Target, a GST N-terminal domain-containing protein from Gammaproteobacteria: MSENYTLYQYESCPFCYRVRLFLDEAGITLQLKDTMMDQGAFVELIRGGGSPTVPCLRIEDSSGDVRWLYESLDIIKFLKERKNQGNGFVD

Starting nanobody, numbered sequentially along the chain: QVQLVESGGALVQPGGSLRLSCAASGRTSIIKNYRWYRQAPGKEREWVAYIDLVRDLTLYEDSVKGRFTISRDDARNTVYLQMNSLKPEDTAVYYCAAGEIIGSRDILYWGQGTQVTVSS

Predicted complex (target, then binder):
Amino acid sequence: MSENYTLYQYESCPFCYRVRLFLDEAGITLQLKDTMMDQGAFVELIRGGGSPTVPCLRIEDSSGDVRWLYESLDIIKFLKERKNQGNGFVD
Amino acid sequence: QVQLVESGGALVQPGGSLRLSCAASGRTSIIKNYRWYRQAPGKEREWVAYIDLVRDLTLYEDSVKGRFTISRDDARNTVYLQMNSLKPEDTAVYYCAAGEIIGSRDILYWGQGTQVTVSS
């Protein structure tokens, strides 16, 4: 696997639902963390990404470098591009 | 549309206490959260404390937990950072930031910073 993905989100967030719906339709499985129910996940989001907003995709590449990608449409665009390139999404 | 003015920074001895203030003005009703950050010379700015006005929740960086307390006074549109048991490593410029959330975007308004120096 070239990259590892974690989606920071919560169930009732409509922008998060948009991303989750895309994941289902595209057949993509990745880790989910709930920032509403898991204070540890919320702290990770603030420390790493710098913003409390969701959805946010944590992207860890094979060298261990981490990127935090905000905004549901940008996340969908990123994942769609990775799927088109044939990269694996699930570890 | 939102302006923040920090105050209360000073020179203090190790073990001392300070209370920083962050007074918000302008369209303050749009603010959903406040944060304190700090930046020591030659280092990256780091998050210190967070208060979520919607969730009524406070969070702290591990190195300050138990020593620092973030609080708010809604009547004065002011948040505070009470800093106890201060250490030399707490020396930094402390910044207040206020967050406006529009949809999924977090728009930050920053203060100018206030200098805290902990030295004997």

All structures and outcomes here are model predictions, and none has been checked by experiment.

## Candidate 1: three loops

Problem: Would Tyr34→Met in CDR1, Asp52→Asn in CDR2 and Asp106→Glu in CDR3 hurt how this binder sticks to the target?

Solution: No, together they are predicted to help. Binder position 34 has no lasting target contact with either side chain. Asn52 rests against target Phe42, which aspartate only grazed. The longer Glu106 keeps the hydrogen bond to target Ser51 and the contact with Pro52, but no longer packs against Ser51. No single mutation can be credited, and all three enter the working design.

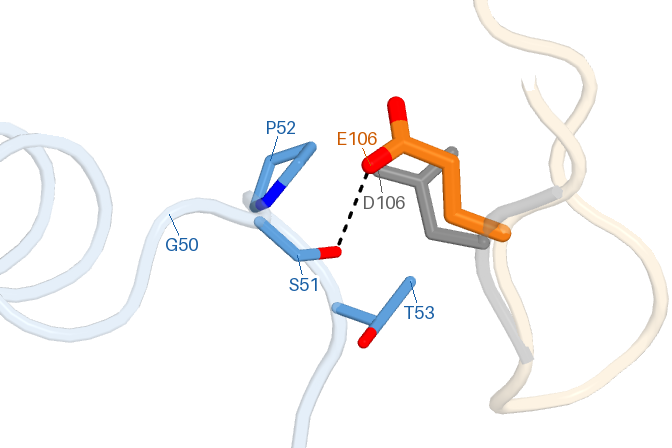
Asp106→Glu beside target Ser51 and Pro52, with the old side chain gray, the new one orange and target residues blue. Throughout, dashed lines are the polar contacts of just the one model drawn; the description keeps to bonds found in a majority of the models.

## Candidate 2: positions 34, 52 and 101

Problem: Could you tell me whether combining Met34→Tyr, Asn52→Asp and Ile101→Pro tends to improve or spoil binding?

Solution: It is predicted to spoil it badly, so the working design stands. Binder Asn52 lay against target Phe42 and CDR3's Ile101 against target Thr53, but the variant cannot be placed reliably. Proline may distort CDR3, although its effect is not separated from the two reversions.

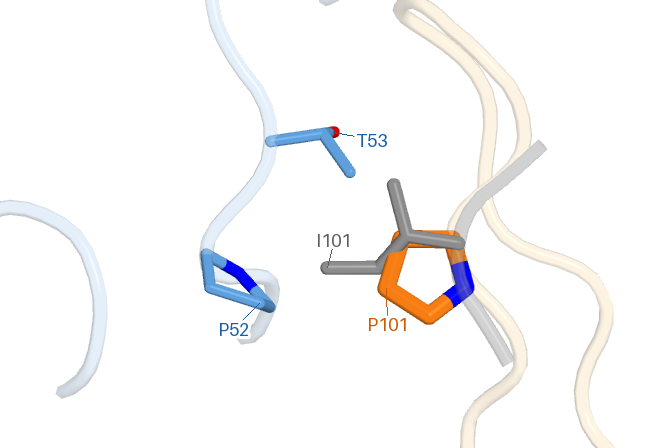
Ile101→Pro near target Pro52 and Thr53.

## Candidate 3: position 35

Problem: What's the likely effect of Arg35→Gln in CDR1?

Solution: A large predicted loss in binding. Binder Arg35 donates a hydrogen bond to the backbone of target Gly50, and with glutamine no dependable complex emerges. The shorter, neutral side chain may be unable to reach that backbone. Arg35 stays.

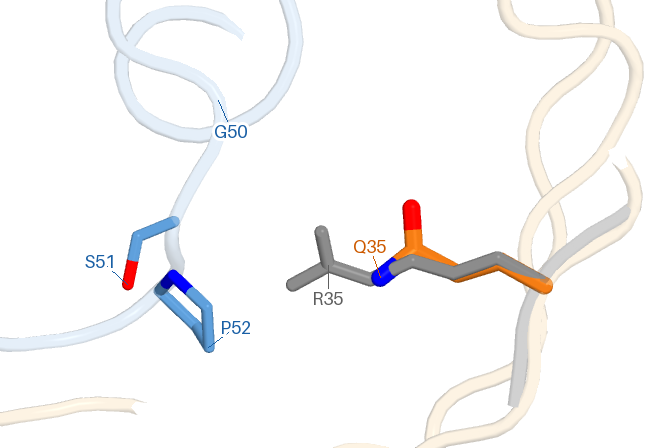
Arg35→Gln near target Gly50, Ser51 and Pro52, with the variant laid onto the earlier design's pose.

## Candidate 4: position 105

Problem: Would you expect Arg105→Ala in CDR3 to help this binder engage the target?

Solution: No, it is expected to hinder engagement severely. Binder Arg105 lies against target Glu71, while the alanine variant's placement is uncertain. Losing both length and positive charge beside an acidic residue is a plausible cause. Arg105 is kept.

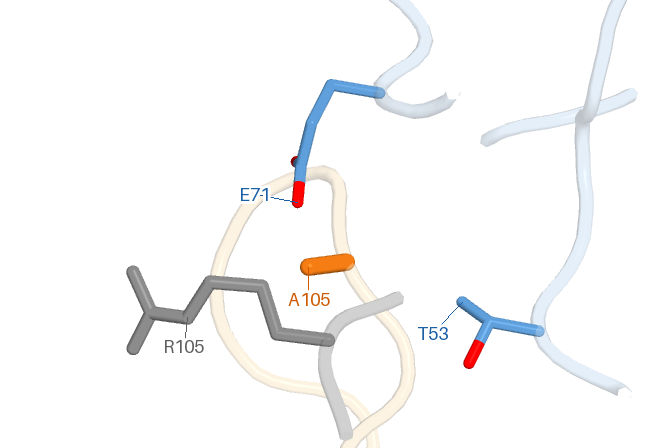
Arg105→Ala with target Thr53 and Glu71.

## Candidate 5: position 104

Problem: Would Ser104→Gln in CDR3 hurt the binder's hold on the target?

Solution: No, it should actually help, according to the model. Binder Ser104 touched target Phe15, hydrogen-bonded to Glu71 and used its own backbone to bond with Thr53. Glutamine preserves these interactions, packs against target Glu71 and adds hydrogen bonds to the side chain and backbone of Ser72. Its amide apparently reaches polar partners beyond serine's range. Gln104 joins the working design.

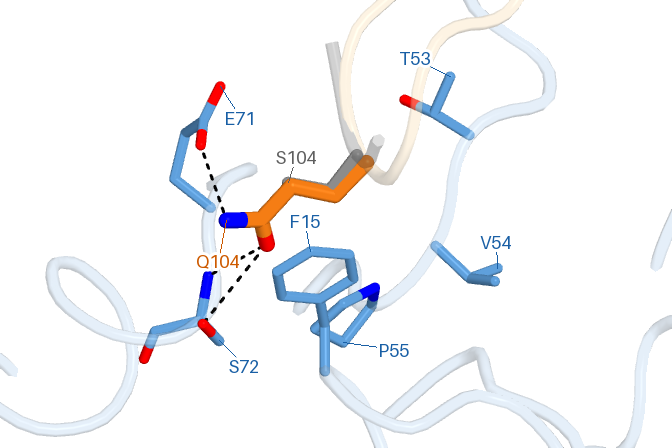
Ser104→Gln among target Phe15, Thr53, Glu71 and Ser72.

## Candidate 6: a ring at 55

Problem: I would like to know whether Arg55→Tyr in CDR2 tends to improve or spoil binding.

Solution: In the prediction, it spoils it considerably. Binder Arg55 hydrogen-bonds to the backbone of target Thr35 and leans on Met36 and Phe42. Tyrosine merely brushes Met36. A rigid ring seems a poor substitute for a flexible chain with a hydrogen-donating tip, and the mutation is dropped.

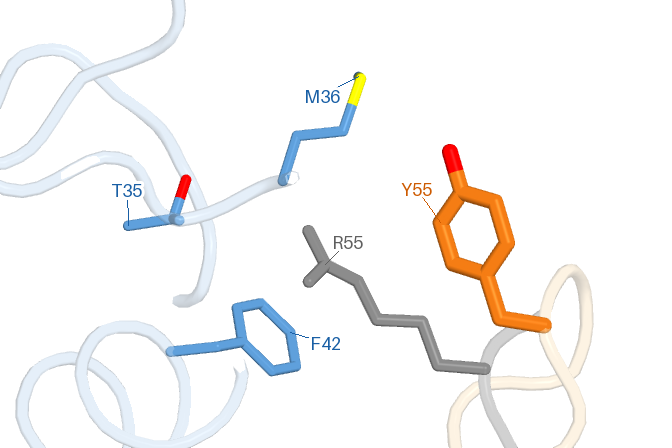
Arg55→Tyr beside target Thr35, Met36 and Phe42.

## Candidate 7: leucine at 55

Problem: What is Arg55→Leu likely to do?

Solution: Predicted binding falls steeply. Leucine cannot replace arginine's hydrogen bond to target Thr35 and makes no persistent target contact. The interface also shifts: binder Arg35 and Trp47 now meet target Ile46, and binder Tyr50 meets target Phe42. Meanwhile, binder Leu57 leaves Phe42, binder Leu59 leaves Ile46, and the backbone of binder Tyr60 loses its hydrogen bond to target Arg47. Arg55 may therefore help position the surrounding surface, and it is retained.

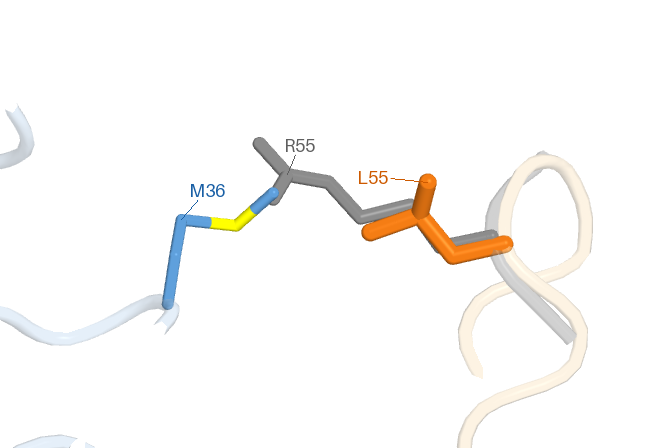
Arg55→Leu near target Met36, with the old binder laid onto the new pose.

## Candidate 8: position 52

Problem: Would you expect Asn52→Asp in CDR2 to help engagement?

Solution: Yes, it is predicted to help. Both side chains sit against target Phe42, so the contacts do not explain the gain. Asp52 returns to the working design. This suggests that candidate 1's gain and candidate 2's loss came from their other mutations, although binder position 104 has changed since then.

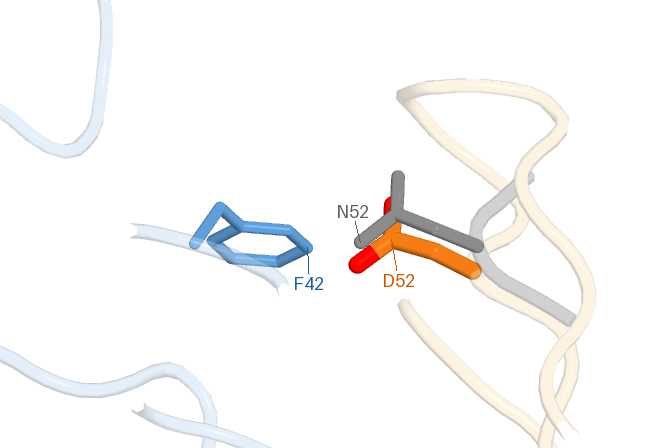
Asn52→Asp next to target Phe42.

## Candidate 9: positions 50, 55 and 106

Problem: Would Tyr50→Lys and Arg55→Ile in CDR2, with Glu106→Thr in CDR3, hurt how the binder sticks?

Solution: Yes, they are predicted to hurt greatly, and none is adopted. Binder Tyr50 covered target Ile46, while binder Arg55 and Glu106 hydrogen-bonded to target Thr35 and Ser51, respectively. The variant has no trustworthy bound arrangement. Losing Arg55 could be enough, given the earlier substitutions there, but the blame cannot be divided.

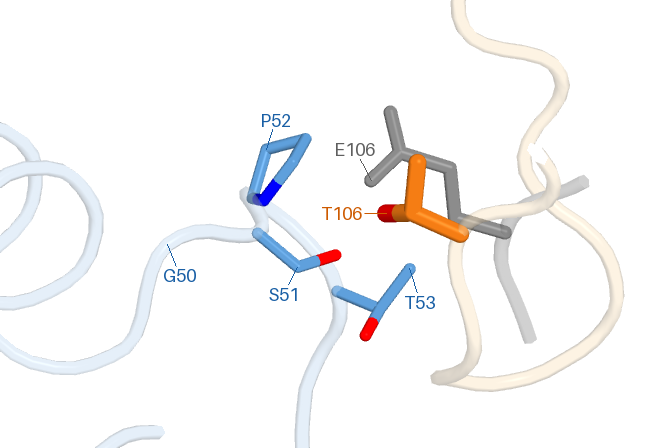
Glu106→Thr near target Ser51 and Pro52, with the variant superimposed on the earlier design's pose.

## Candidate 10: three CDR3 neighbours

Problem: Could you let me know whether Gln104→Met, Arg105→Lys and Glu106→Gln together improve or spoil binding?

Solution: They sharply reduce modelled binding, and the new contacts are uncertain. In the working design, which is unchanged, Gln104 bonds to target Ser72, Arg105 now forms a salt bridge with target Glu71, and Glu106 bonds to target Ser51. Methionine removes an amide, lysine alters the shape of a positive group, and glutamine removes a negative charge. Any of these might contribute.

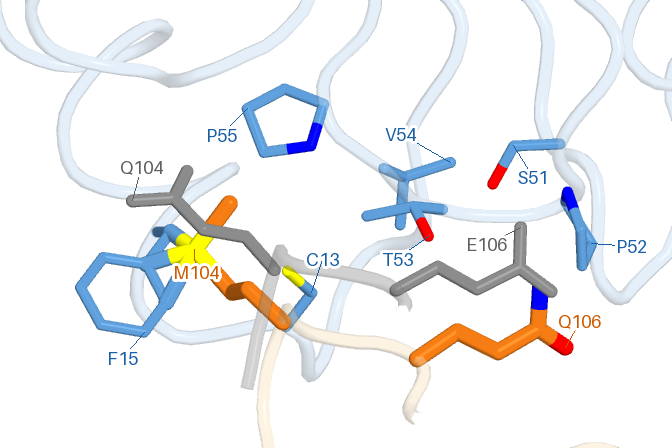
Gln104→Met and Glu106→Gln with target Phe15, Ser51, Pro52 and Thr53.

## Candidate 11: valine at 104

Problem: What's the likely effect of Gln104→Val?

Solution: A major loss in computed binding. Binder Gln104 fits against target Phe15 and Glu71 while bonding to Ser72, whereas the valine variant finds no convincing position. Valine is short and nonpolar, so the loss probably reflects missing side-chain hydrogen bonds. Gln104 remains.

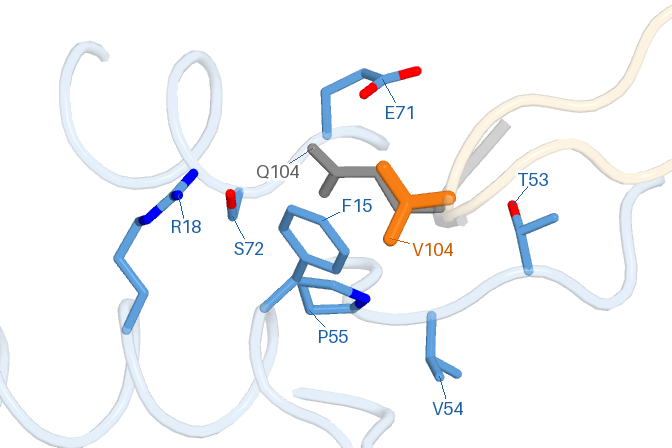
Gln104→Val among target Phe15, Arg18, Glu71 and Ser72.

## Candidate 12: serine at 104

Problem: Should Gln104→Ser help the binder engage its target?

Solution: No, it is expected to hinder engagement. Serine retains the contact with target Phe15 and the backbone-mediated bond to Thr53, and it hydrogen-bonds to Glu71. It gives up glutamine's packing on Glu71 and bonds to Ser72. This mirrors candidate 5 and supports the idea that reach matters, so the working design keeps glutamine.

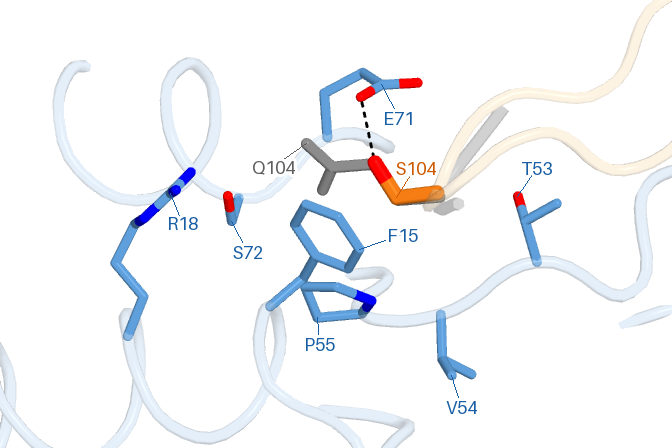
Gln104→Ser with target Phe15, Thr53, Glu71 and Ser72.

## Candidate 13: positions 55, 103 and 106

Problem: Would Arg55→Val, Gly103→Ile and Glu106→Gln weaken the binder's grip?

Solution: Yes, the predicted damage is large, and the set is discarded. Binder Arg55 and Glu106 supplied hydrogen bonds to target Thr35 and Ser51, while CDR3's Gly103 only skimmed target Phe15. Valine cannot make arginine's bond, and isoleucine may crowd the loop, but without a reliable structure these remain guesses.

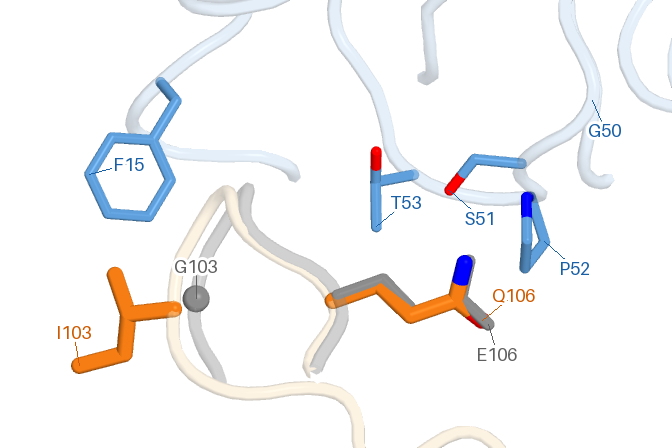
Glu106→Gln and Gly103→Ile near target Phe15, Ser51 and Pro52, with the variant overlaid on the earlier design's pose.

## Candidate 14: isoleucine at 104

Problem: Please tell me whether Gln104→Ile tends to improve or spoil binding.

Solution: It is predicted to spoil it severely. Isoleucine has no amide to reproduce glutamine's bonds to target Ser72, and the model cannot settle on a complex. Like valine, it is nonpolar and branches close to the backbone. Either feature may be unwelcome here, despite the nearby ring of target Phe15. Gln104 is kept.

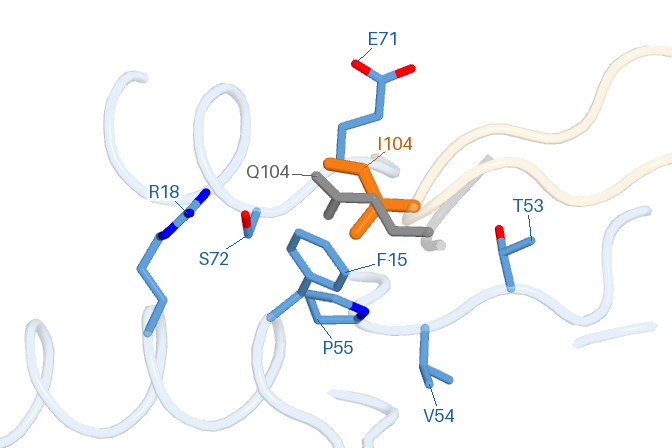
Gln104→Ile beside target Phe15, Pro55, Glu71 and Ser72.

## Candidate 15: proline at 105

Problem: What effect is Arg105→Pro likely to have?

Solution: A heavy loss in predicted binding. Binder Arg105 packs and pairs its charge with target Glu71, while the proline variant's contacts cannot be established. Proline removes the charge and restricts the backbone beside binder Gln104. Alanine also fares badly, so rigidity need not be the cause. Arginine stays.

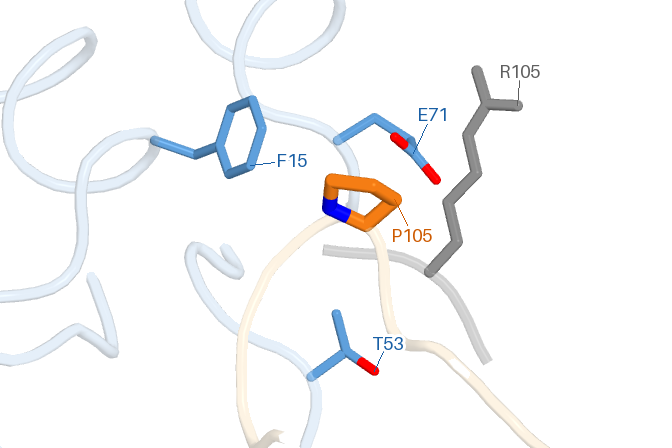
Arg105→Pro near target Phe15, Thr53 and Glu71.

## Candidate 16: lysine at 105

Problem: Would you expect Arg105→Lys to help engagement?

Solution: No, modelled engagement seems unaffected. Lysine reproduces arginine's packing and salt bridge with target Glu71, suggesting that a long, positive side chain is what counts. It also points to the other mutations as likelier causes of candidate 10's loss. With no clear gain, the working design retains Arg105.

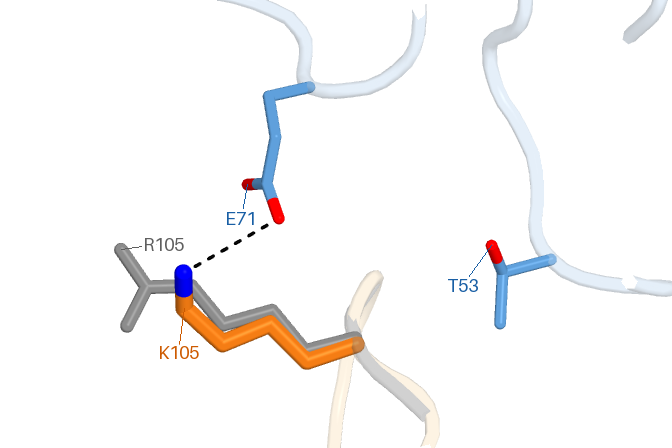
Arg105→Lys beside target Thr53 and Glu71.

## Candidate 17: positions 57, 103 and 104

Problem: Would Leu57→Tyr in CDR2, with Gly103→Phe and Gln104→Ser in CDR3, hurt how this binder sticks?

Solution: Yes, they are predicted to hurt a great deal, leaving no credible bound structure. Binder Leu57 rested on target Phe42, Gly103 lightly touched target Phe15, and Gln104 bonded to target Ser72. Serine alone causes a smaller loss, so one or both new rings probably add to it, perhaps through crowding. None is carried forward.

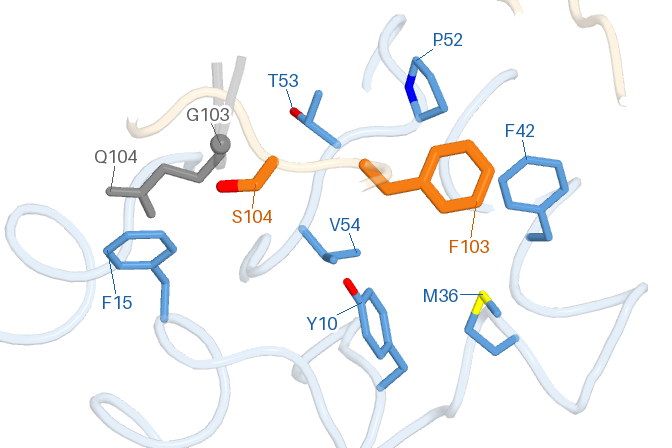
Gln104→Ser and Gly103→Phe with target Tyr10, Phe15, Met36 and Thr53.

## The resulting design

The best design is candidate 8, which differs from the start by Tyr34→Met, Ser104→Gln and Asp106→Glu. It is predicted to bind far better than the starting nanobody, and its interface is modelled with confidence.

Final sequence: QVQLVESGGALVQPGGSLRLSCAASGRTSIIKNMRWYRQAPGKEREWVAYIDLVRDLTLYEDSVKGRFTISRDDARNTVYLQMNSLKPEDTAVYYCAAGEIIGQREILYWGQGTQVTVSS

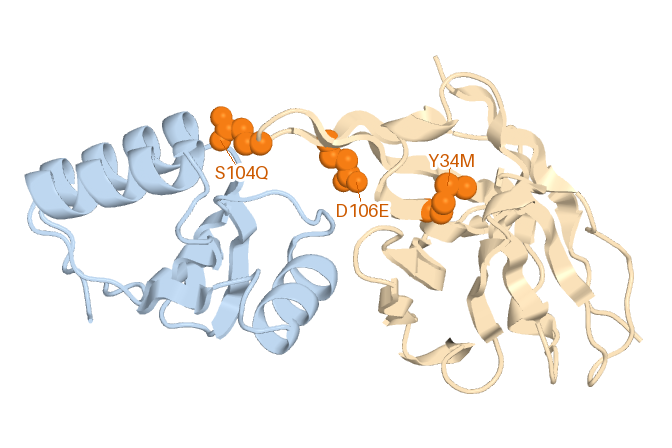
The whole final complex, with the target pale blue, the binder pale orange and side chains that differ from the start as orange spheres.

## What this target wants from a binder

In CDR3, the predictions favor glutamine at 104, where it can lie against target Phe15 and Glu71 and reach Ser72 with its amide. Serine is less suitable, and valine and isoleucine much less so. At binder position 105 they favor a long, positive side chain, either arginine or lysine, facing target Glu71. Binder Ile101 meets target Thr53, and binder Glu106 meets target Ser51 and Pro52, though neither position is varied alone. The separate value of binder Met34 is also unknown.

In the other loops, the predictions favor arginines at 35 and 55, which reach the target backbone at Gly50 and Thr35. Binder Tyr50, Leu57 and Leu59 cover the hydrophobic patch formed by target Phe42, Val43 and Ile46. Aspartate is preferred to asparagine at binder position 52, for no reason visible in the contacts. In the framework, the backbone of Tyr60 bonds to target Arg47, while binder Lys65 places a like charge nearby, a possible repulsion that is untested.

The predictions argue against replacing the backbone-binding arginines, putting nonpolar side chains at 104, or using short, uncharged ones at 105. Proline at 101 and bulky residues at 103 also deserve caution, although they appear only alongside other mutations.